The starting design is a 67-residue minibinder that lays two helices and a strand against its target, a transcriptional regulator of the Cro/CI (XRE) family. All structures and binding effects described here are computed, not measured.

Target: MFGDRLRSLRENKNLTQQKVADDLNIKRENLSNYERNKREPDYEMLKKLAEYYGVSRSYILGETDKKHYWELNDKDERSIQKDLQKMIDDLSNSDAFAYSKEDGEMDENTKKLLIMSLENSLRIAKEESKKRFTPKKYRK

Starting design: SRRYFRIVIENGEPALEGDREAFREFLRSLSEELARILRERGGSEEAVRKAREAAEEFYLRAVENYQ

Here is the predicted structure of the unmutated complex.
Amino acid sequence: MFGDRLRSLRENKNLTQQKVADDLNIKRENLSNYERNKREPDYEMLKKLAEYYGVSRSYILGETDKKHYWELNDKDERSIQKDLQKMIDDLSNSDAFAYSKEDGEMDENTKKLLIMSLENSLRIAKEESKKRFTPKKYRK
Amino acid sequence: SRRYFRIVIENGEPALEGDREAFREFLRSLSEELARILRERGGSEEAVRKAREAAEEFYLRAVENYQ
């Protein structure tokens, strides 16, 4: 439930419920109810919580495990696709694919799954790089 | 004695078919190439490590479903 994630985000920053409630201009009881899953935040409150903790709304809702403020934008996605194509070209010219099929052409389903795996790996690397440039107060 | 493998979808899950050791050698080669390319683009060692772990974990799932 979303309340467990809210509590974890607060505790990881060593913040009290009172401090967070004051910063968000809400009553401490309201924050407590959100963290205990006694009340669901509406859309505007969810935006405030996400901005406050530096995470996506999807993370708070449990729709993803990506919690960090450095989520990828459209420019990042285009860079990933360019790098992905470069990697595919480089790997096709190396011995790395020698084990996937006898005649040097990879099975189409296996190629699709490999490309998905490489794209995911490039995405992870890009996210980690953006983490290094995040202000210190958001990294804790 | 063929030196190949493929990944198929079985029961909605990726599953390895073919030479298991060839697949493991492929994963090692892929991991090394991924690291090389990321370093050429200025990737930190932490970014390289996390990317390699993700690639290896993804393919290990297919090995667990080996036929």
């Amino acid at each position: 439930m979303f309340g467990d994630r809210l509590r974890s985000l607060r505790e990881n920053k060593n913040l009290t419920q009172q401090k967070v409630a004051d910063d968000l201009n809400i009553k401490r009881e309201n924050l407590s109810n959100y963290e205990r899953n006694k009340r669901e935040p509406d859309y505007e409150m969810l935006k405030k919580l996400a901005e406050y903790y530096g995470v996506s709304r999807s993370y708070i809702l449990g729709e993803t495990d990506k919690k960090h403020y450095w989520e990828l934008n459209d420019k990042d996605e285009r860079s990933i696709q360019k790098d992905l194509q470069k990697m595919i070209d480089d790997l096709s010219n190396s011995d790395a694919f020698a084990y996937s099929k006898e005649d040097g052409e990879m099975d189409e389903n296996t190629k699709k799954l490999l490309i998905m795996s490489l794209e995911n790996s490039l995405r992870i690397a890009k996210e980690e790089s953006k983490k290094r440039f995040t202000p210190k107060k958001y990294r804790k | 004695s063929r030196r190949y493998f493929r990944i198929v979808i079985e029961n909605g899950e990726p599953a390895l078919e073919g030479d298991r050791e060839a697949f493991r050698e492929f994963l090692r080669s892929l991991s090394e190439e991924l690291a090389r390319i990321l370093r050429e683009r200025g990737g930190s060692e932490e970014a390289v490590r996390k990317a390699r772990e993700a690639a290896e974990e993804f393919y290990l799932r297919a090995v667990e479903n080996y036929q």

On the binder's first strand, F5 pairs backbone to backbone with target Y99, and I7 rests on target T110 and L113. Helix 1 sets F26, L30, L34, I37 and L38 against a largely nonpolar target surface that includes M87, F97, L114, L118 and A125. Helix 2 runs along target S117, S121 and E128.

Round 1 tests I37E+F58M, and the predicted verdict is an equivalent binder. In helix 1, E37 keeps the contact with target M87 but brings a negative charge near target D90. In helix 2, M58 reaches beyond target S117 to M116 and N120. A cost and a gain may cancel, and the starting design remains the current lead.

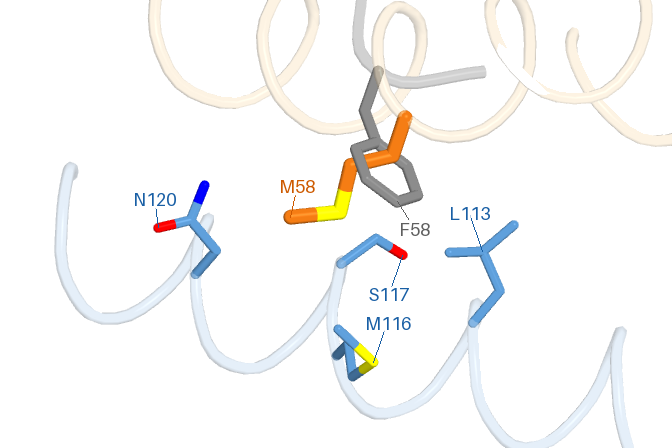
F58M beside target L113, M116, S117 and N120, with the old side chain gray, the new one orange and target residues blue. Each close-up shows one of several predicted models, with close polar atoms joined by dashes; a bond that most other predictions lack is treated as absent in the text.

In round 2, L27M+G43Y improves predicted binding. Neither original residue has a steady target contact. Y43, in the loop between the helices, now lies on target A125 and S129, while M27 only grazes target L114. The added ring seems the likelier contributor, though the edits are not separated. Both are carried forward.

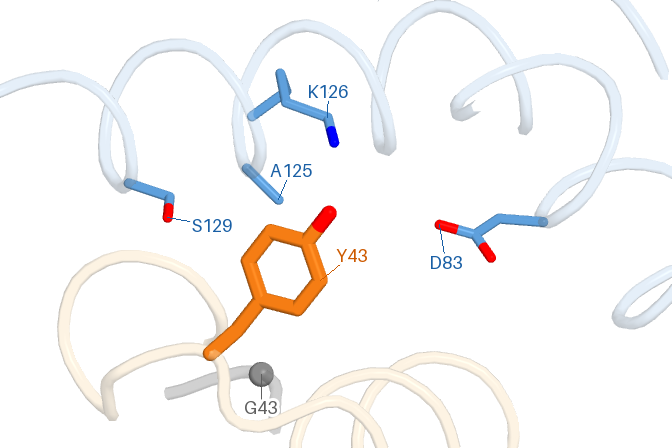
G43Y with target D83, A125, K126 and S129.

Round 3 sets F58I+R61E against the current lead, and its modelled binding is inferior. I58 still touches target S117, but E61 lacks the hydrogen bond that arginine donates to the backbone of target G62. That loss may matter, as may the missing ring. Neither edit is kept.

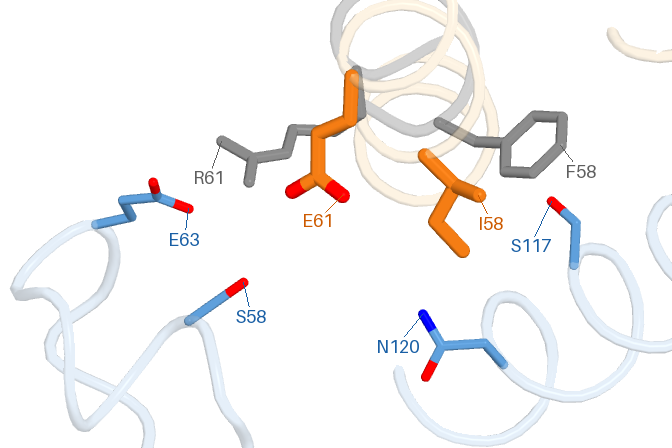
F58I+R61E near target S58, E63, S117 and N120, with the old binder laid onto the new pose.

Round 4 tests A55L, and the prediction is an improved binder. This helix 2 alanine scarcely reaches target S117 and S121. Leucine packs against the first, and a hydrogen bond involving the backbone links it to the second. The larger side chain plausibly fills a gap between the helices of the two proteins, and it joins the current lead.

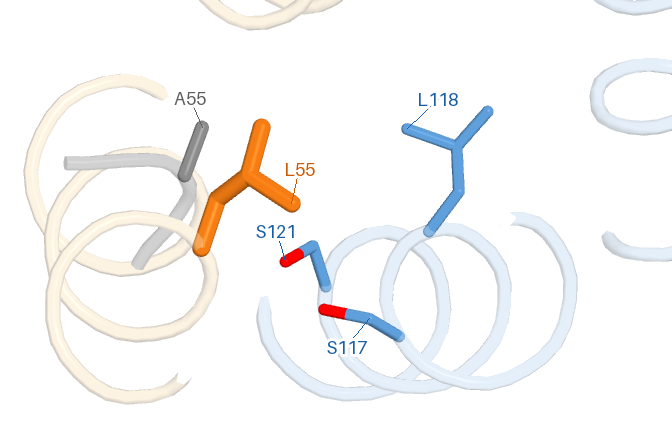
A55L facing target S117, L118 and S121.

In round 5, E33R+R36K strengthens computed binding. In helix 1, E33 sits near the like charge of target D90, whereas R33 leans on target L91. R36 forms a salt bridge with target D90 but also lies near positive target K86, and K36 gives up both. Relief of repulsion may explain the gain, and the pair is retained.

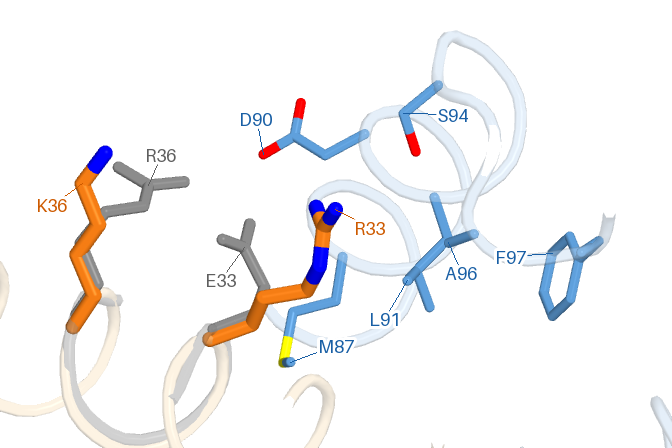
E33R+R36K with target M87, D90, L91 and S94.

Round 6 compares S31T+L55A with the current lead and finds its predicted binding inferior. Position 31 makes no lasting target contact with either side chain. A55 largely withdraws from target S117 and S121, and binder A54 also loses target S121. This agrees with round 4, and leucine stays.

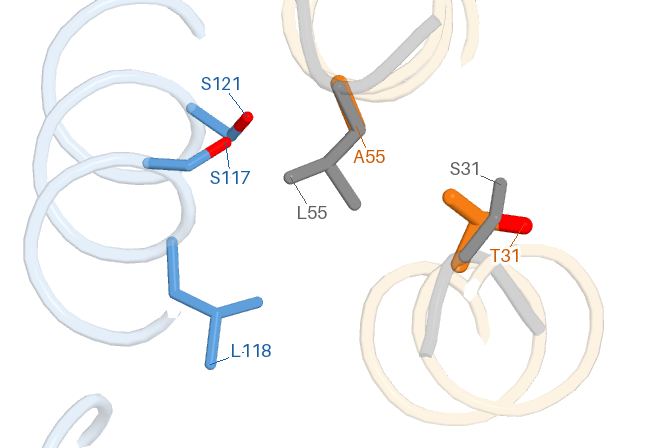
S31T+L55A with target S117, L118 and S121.

Round 7 tests R6E, with a computed verdict of equivalent binding. On the first strand, arginine only brushes target D107 and T110. Glutamate rests against target D107 but shares its charge, which may offset the closer contact. The edit is not adopted.

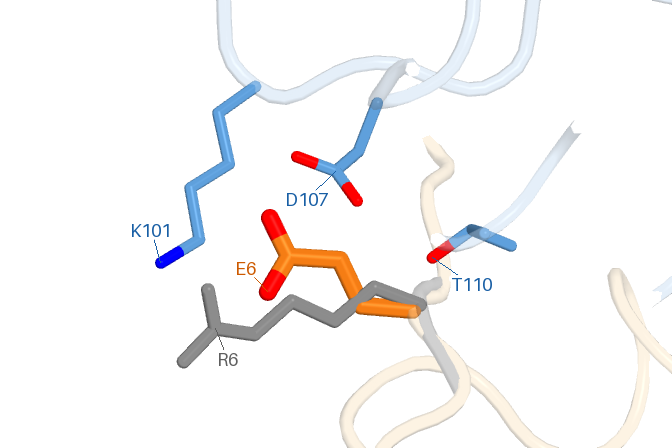
R6E near target K101, D107 and T110, with the old binder overlaid on the new pose.

In round 8, A22E+R33Y has no clear effect on predicted binding. Y33 exchanges target L91 for M87, D90 and F97, hydrogen bonding to the aspartate. E22, earlier in helix 1, loses alanine's contact with target Y99. These changes may balance, and the current lead stands.

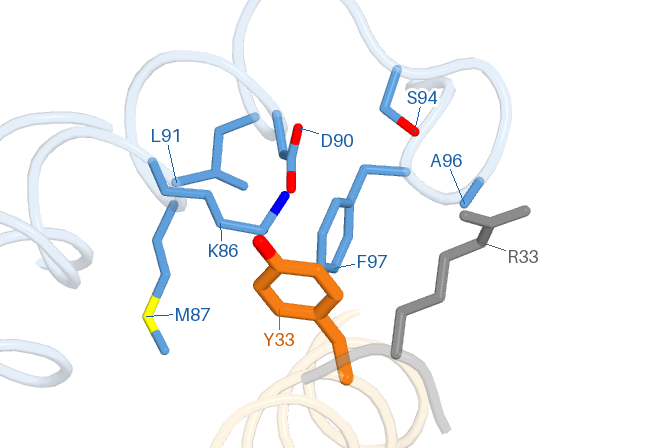
R33Y among target M87, D90, L91 and F97.

Round 9 sets M27E+L30K against the current lead, and its computed binding is inferior. E27 loses a faint contact with target L114. L30 lies between target L91 and L118, while K30 keeps the former and trades the latter for target M87. Placing charges against this nonpolar patch is probably costly, and both edits are dropped.

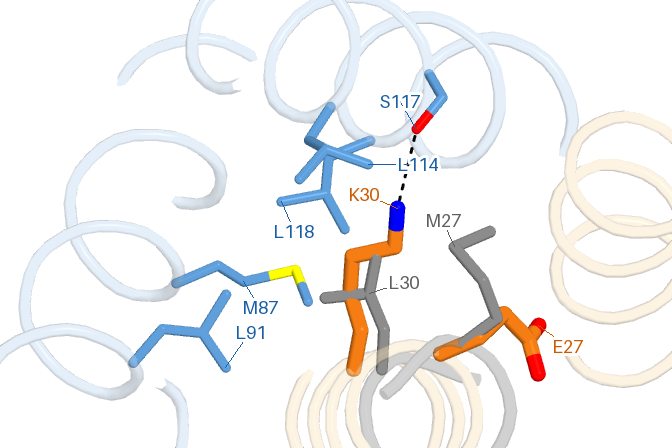
M27E+L30K with target M87, L91, L114 and L118.

Round 10 tests F5Y, and the predicted verdict is an equivalent binder. Either ring lies on target Y99 and M106. Tyrosine also shows a backbone hydrogen bond to target Y99, without evident benefit, which suggests the shared ring is sufficient. F5 remains.

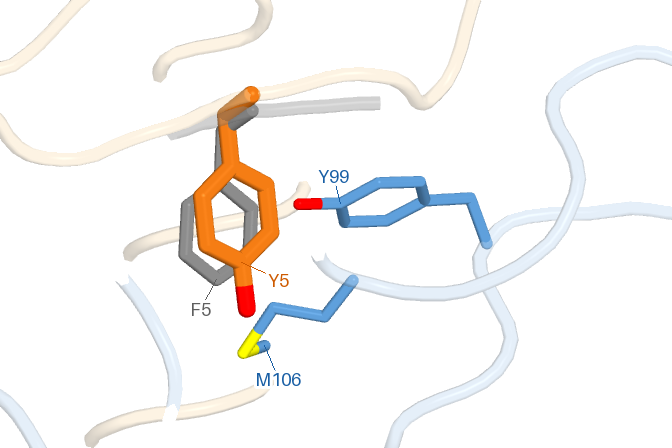
F5Y beside target Y99 and M106, with the old binder superimposed on the new pose.

In round 11, R2Y+I37F improves modelled binding. F37 keeps isoleucine's contacts with target D83, K86 and M87 and extends to target L122. Near the binder's N terminus, R2 rests on target A98, whereas Y2 pairs its backbone with those of target A98 and S100. Binder Y4 also gains target Y99 and D103. Either site could contribute, and both edits are carried forward.

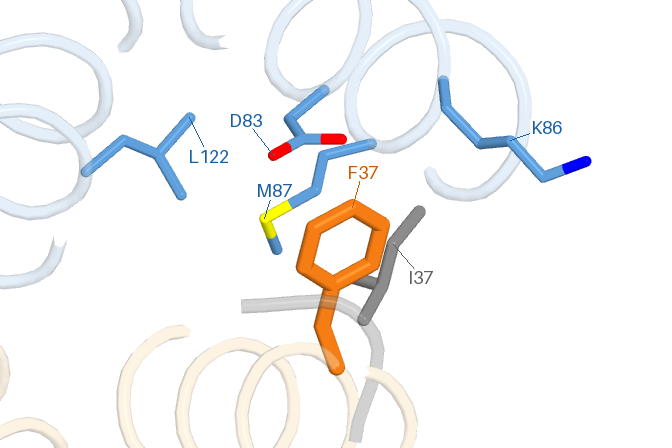
I37F with target D83, K86, M87 and L122.

Round 12 compares F37I+L55A with the current lead, and its predicted binding is far inferior. I37 loses target D83 and L122, while A55 hardly reaches target S117 and S121. Thinning the packing on both helices at once may account for the large drop. Neither edit is kept.

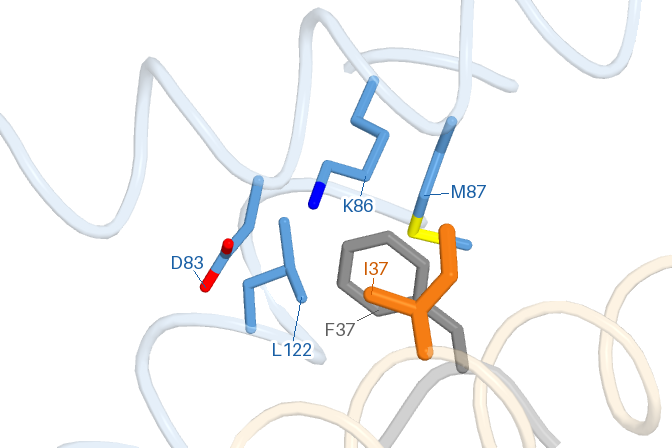
F37I beside target D83, K86, M87 and L122.

Round 13 tests E57R+F58D, and the computed verdict is an impaired binder. Binder position 57, previously without a steady partner, forms a salt bridge with target E63. D58 stays on target S117, adding a hydrogen bond to it and a salt bridge with the target's own R57. These polar links apparently fail to repay the cost of replacing a ring with a carboxylate that prefers water, and the pair is discarded.

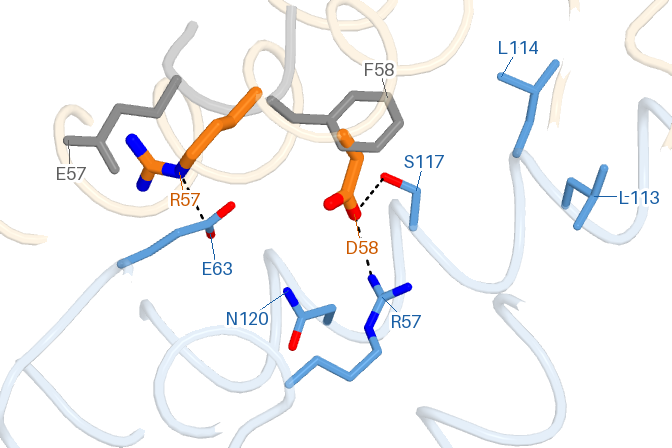
E57R+F58D with target R57, E63, L113 and S117.

In round 14, F58I+R61Y weakens predicted binding. I58 keeps target S117 and adds L113, but Y61 loses arginine's hydrogen bonds to the backbone of target L61 and G62. As in round 3, both positions change together, so neither can be blamed alone. The current lead is unchanged.

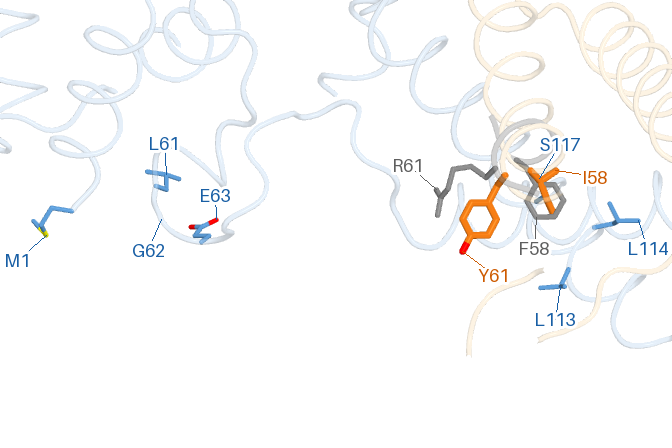
F58I+R61Y with target L61, G62, L113 and S117.

Round 15 sets F37I alone against the current lead, and its modelled binding is inferior. Isoleucine retains target D83, K86 and M87 but falls short of target L122. This isolates a benefit of F37, which stays. Since glutamate and isoleucine fare alike in the paired test of round 1, the ring's reach may matter more than nonpolar character alone.

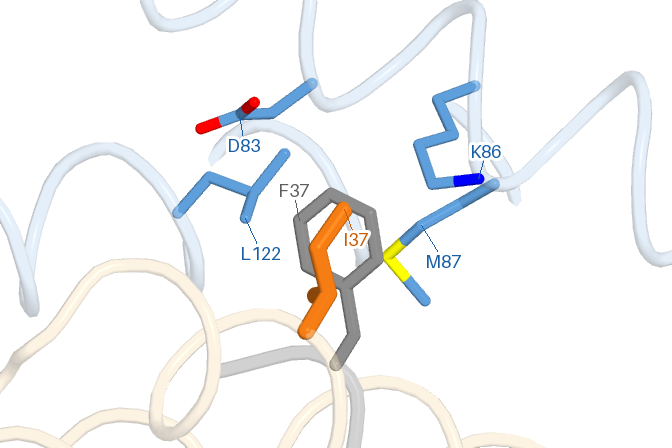
F37I facing target D83, K86, M87 and L122.

Round 16 tests I9V+S44R, and the prediction is an impaired binder. On the first strand, the shorter V9 keeps target L113 but loses target E40. In the loop, S44 just skims target R132, whereas R44 presses a like charge against it. Either change could hurt, and neither is kept. Binder Y2 also loses its backbone pairing, as in rounds 13 to 15, a distant effect that the local contacts do not explain.

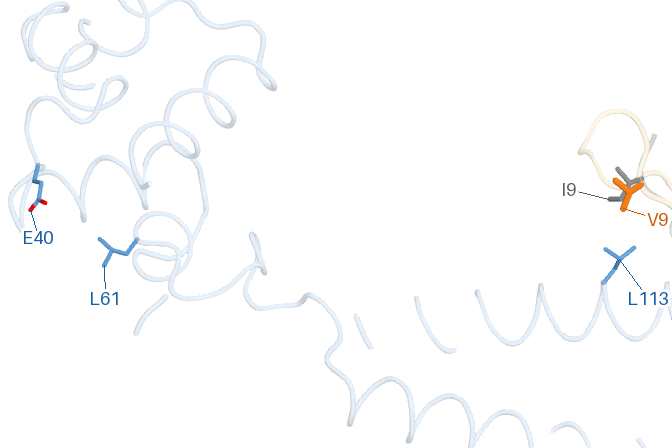
I9V with target E40, L61 and L113.

The best design overall is that of round 11, carrying R2Y+L27M+E33R+R36K+I37F+G43Y+A55L. Its predicted binding is far better than that of the start, and its interface is modelled with confidence.

Final design: SYRYFRIVIENGEPALEGDREAFREFMRSLSERLAKFLRERGYSEEAVRKAREALEEFYLRAVENYQ

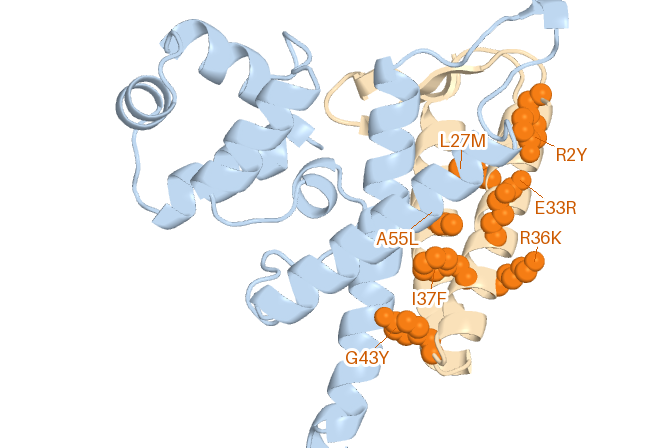
The whole final complex, with the target pale blue, the binder pale orange and side chains that differ from the start as orange spheres.

Against this target, the predictions favor side chains large enough to reach its helices. The clearest cases are phenylalanine at binder position 37, spanning target M87 and L122, and leucine at 55, against target S117 and S121. Paired edits lend less direct support to tyrosines at binder positions 2 and 43, nonpolar I9 and L30, R33 with K36, phenylalanine or perhaps methionine at 58, and an arginine at 61 that bonds to the target backbone. Either phenylalanine or tyrosine serves at position 5. The predictions disfavor shrinking binder residues 37 or 55 and, less certainly, placing charges at 27, 30 or 58, an acid at 33 near target D90, or an arginine at 44 beside target R132.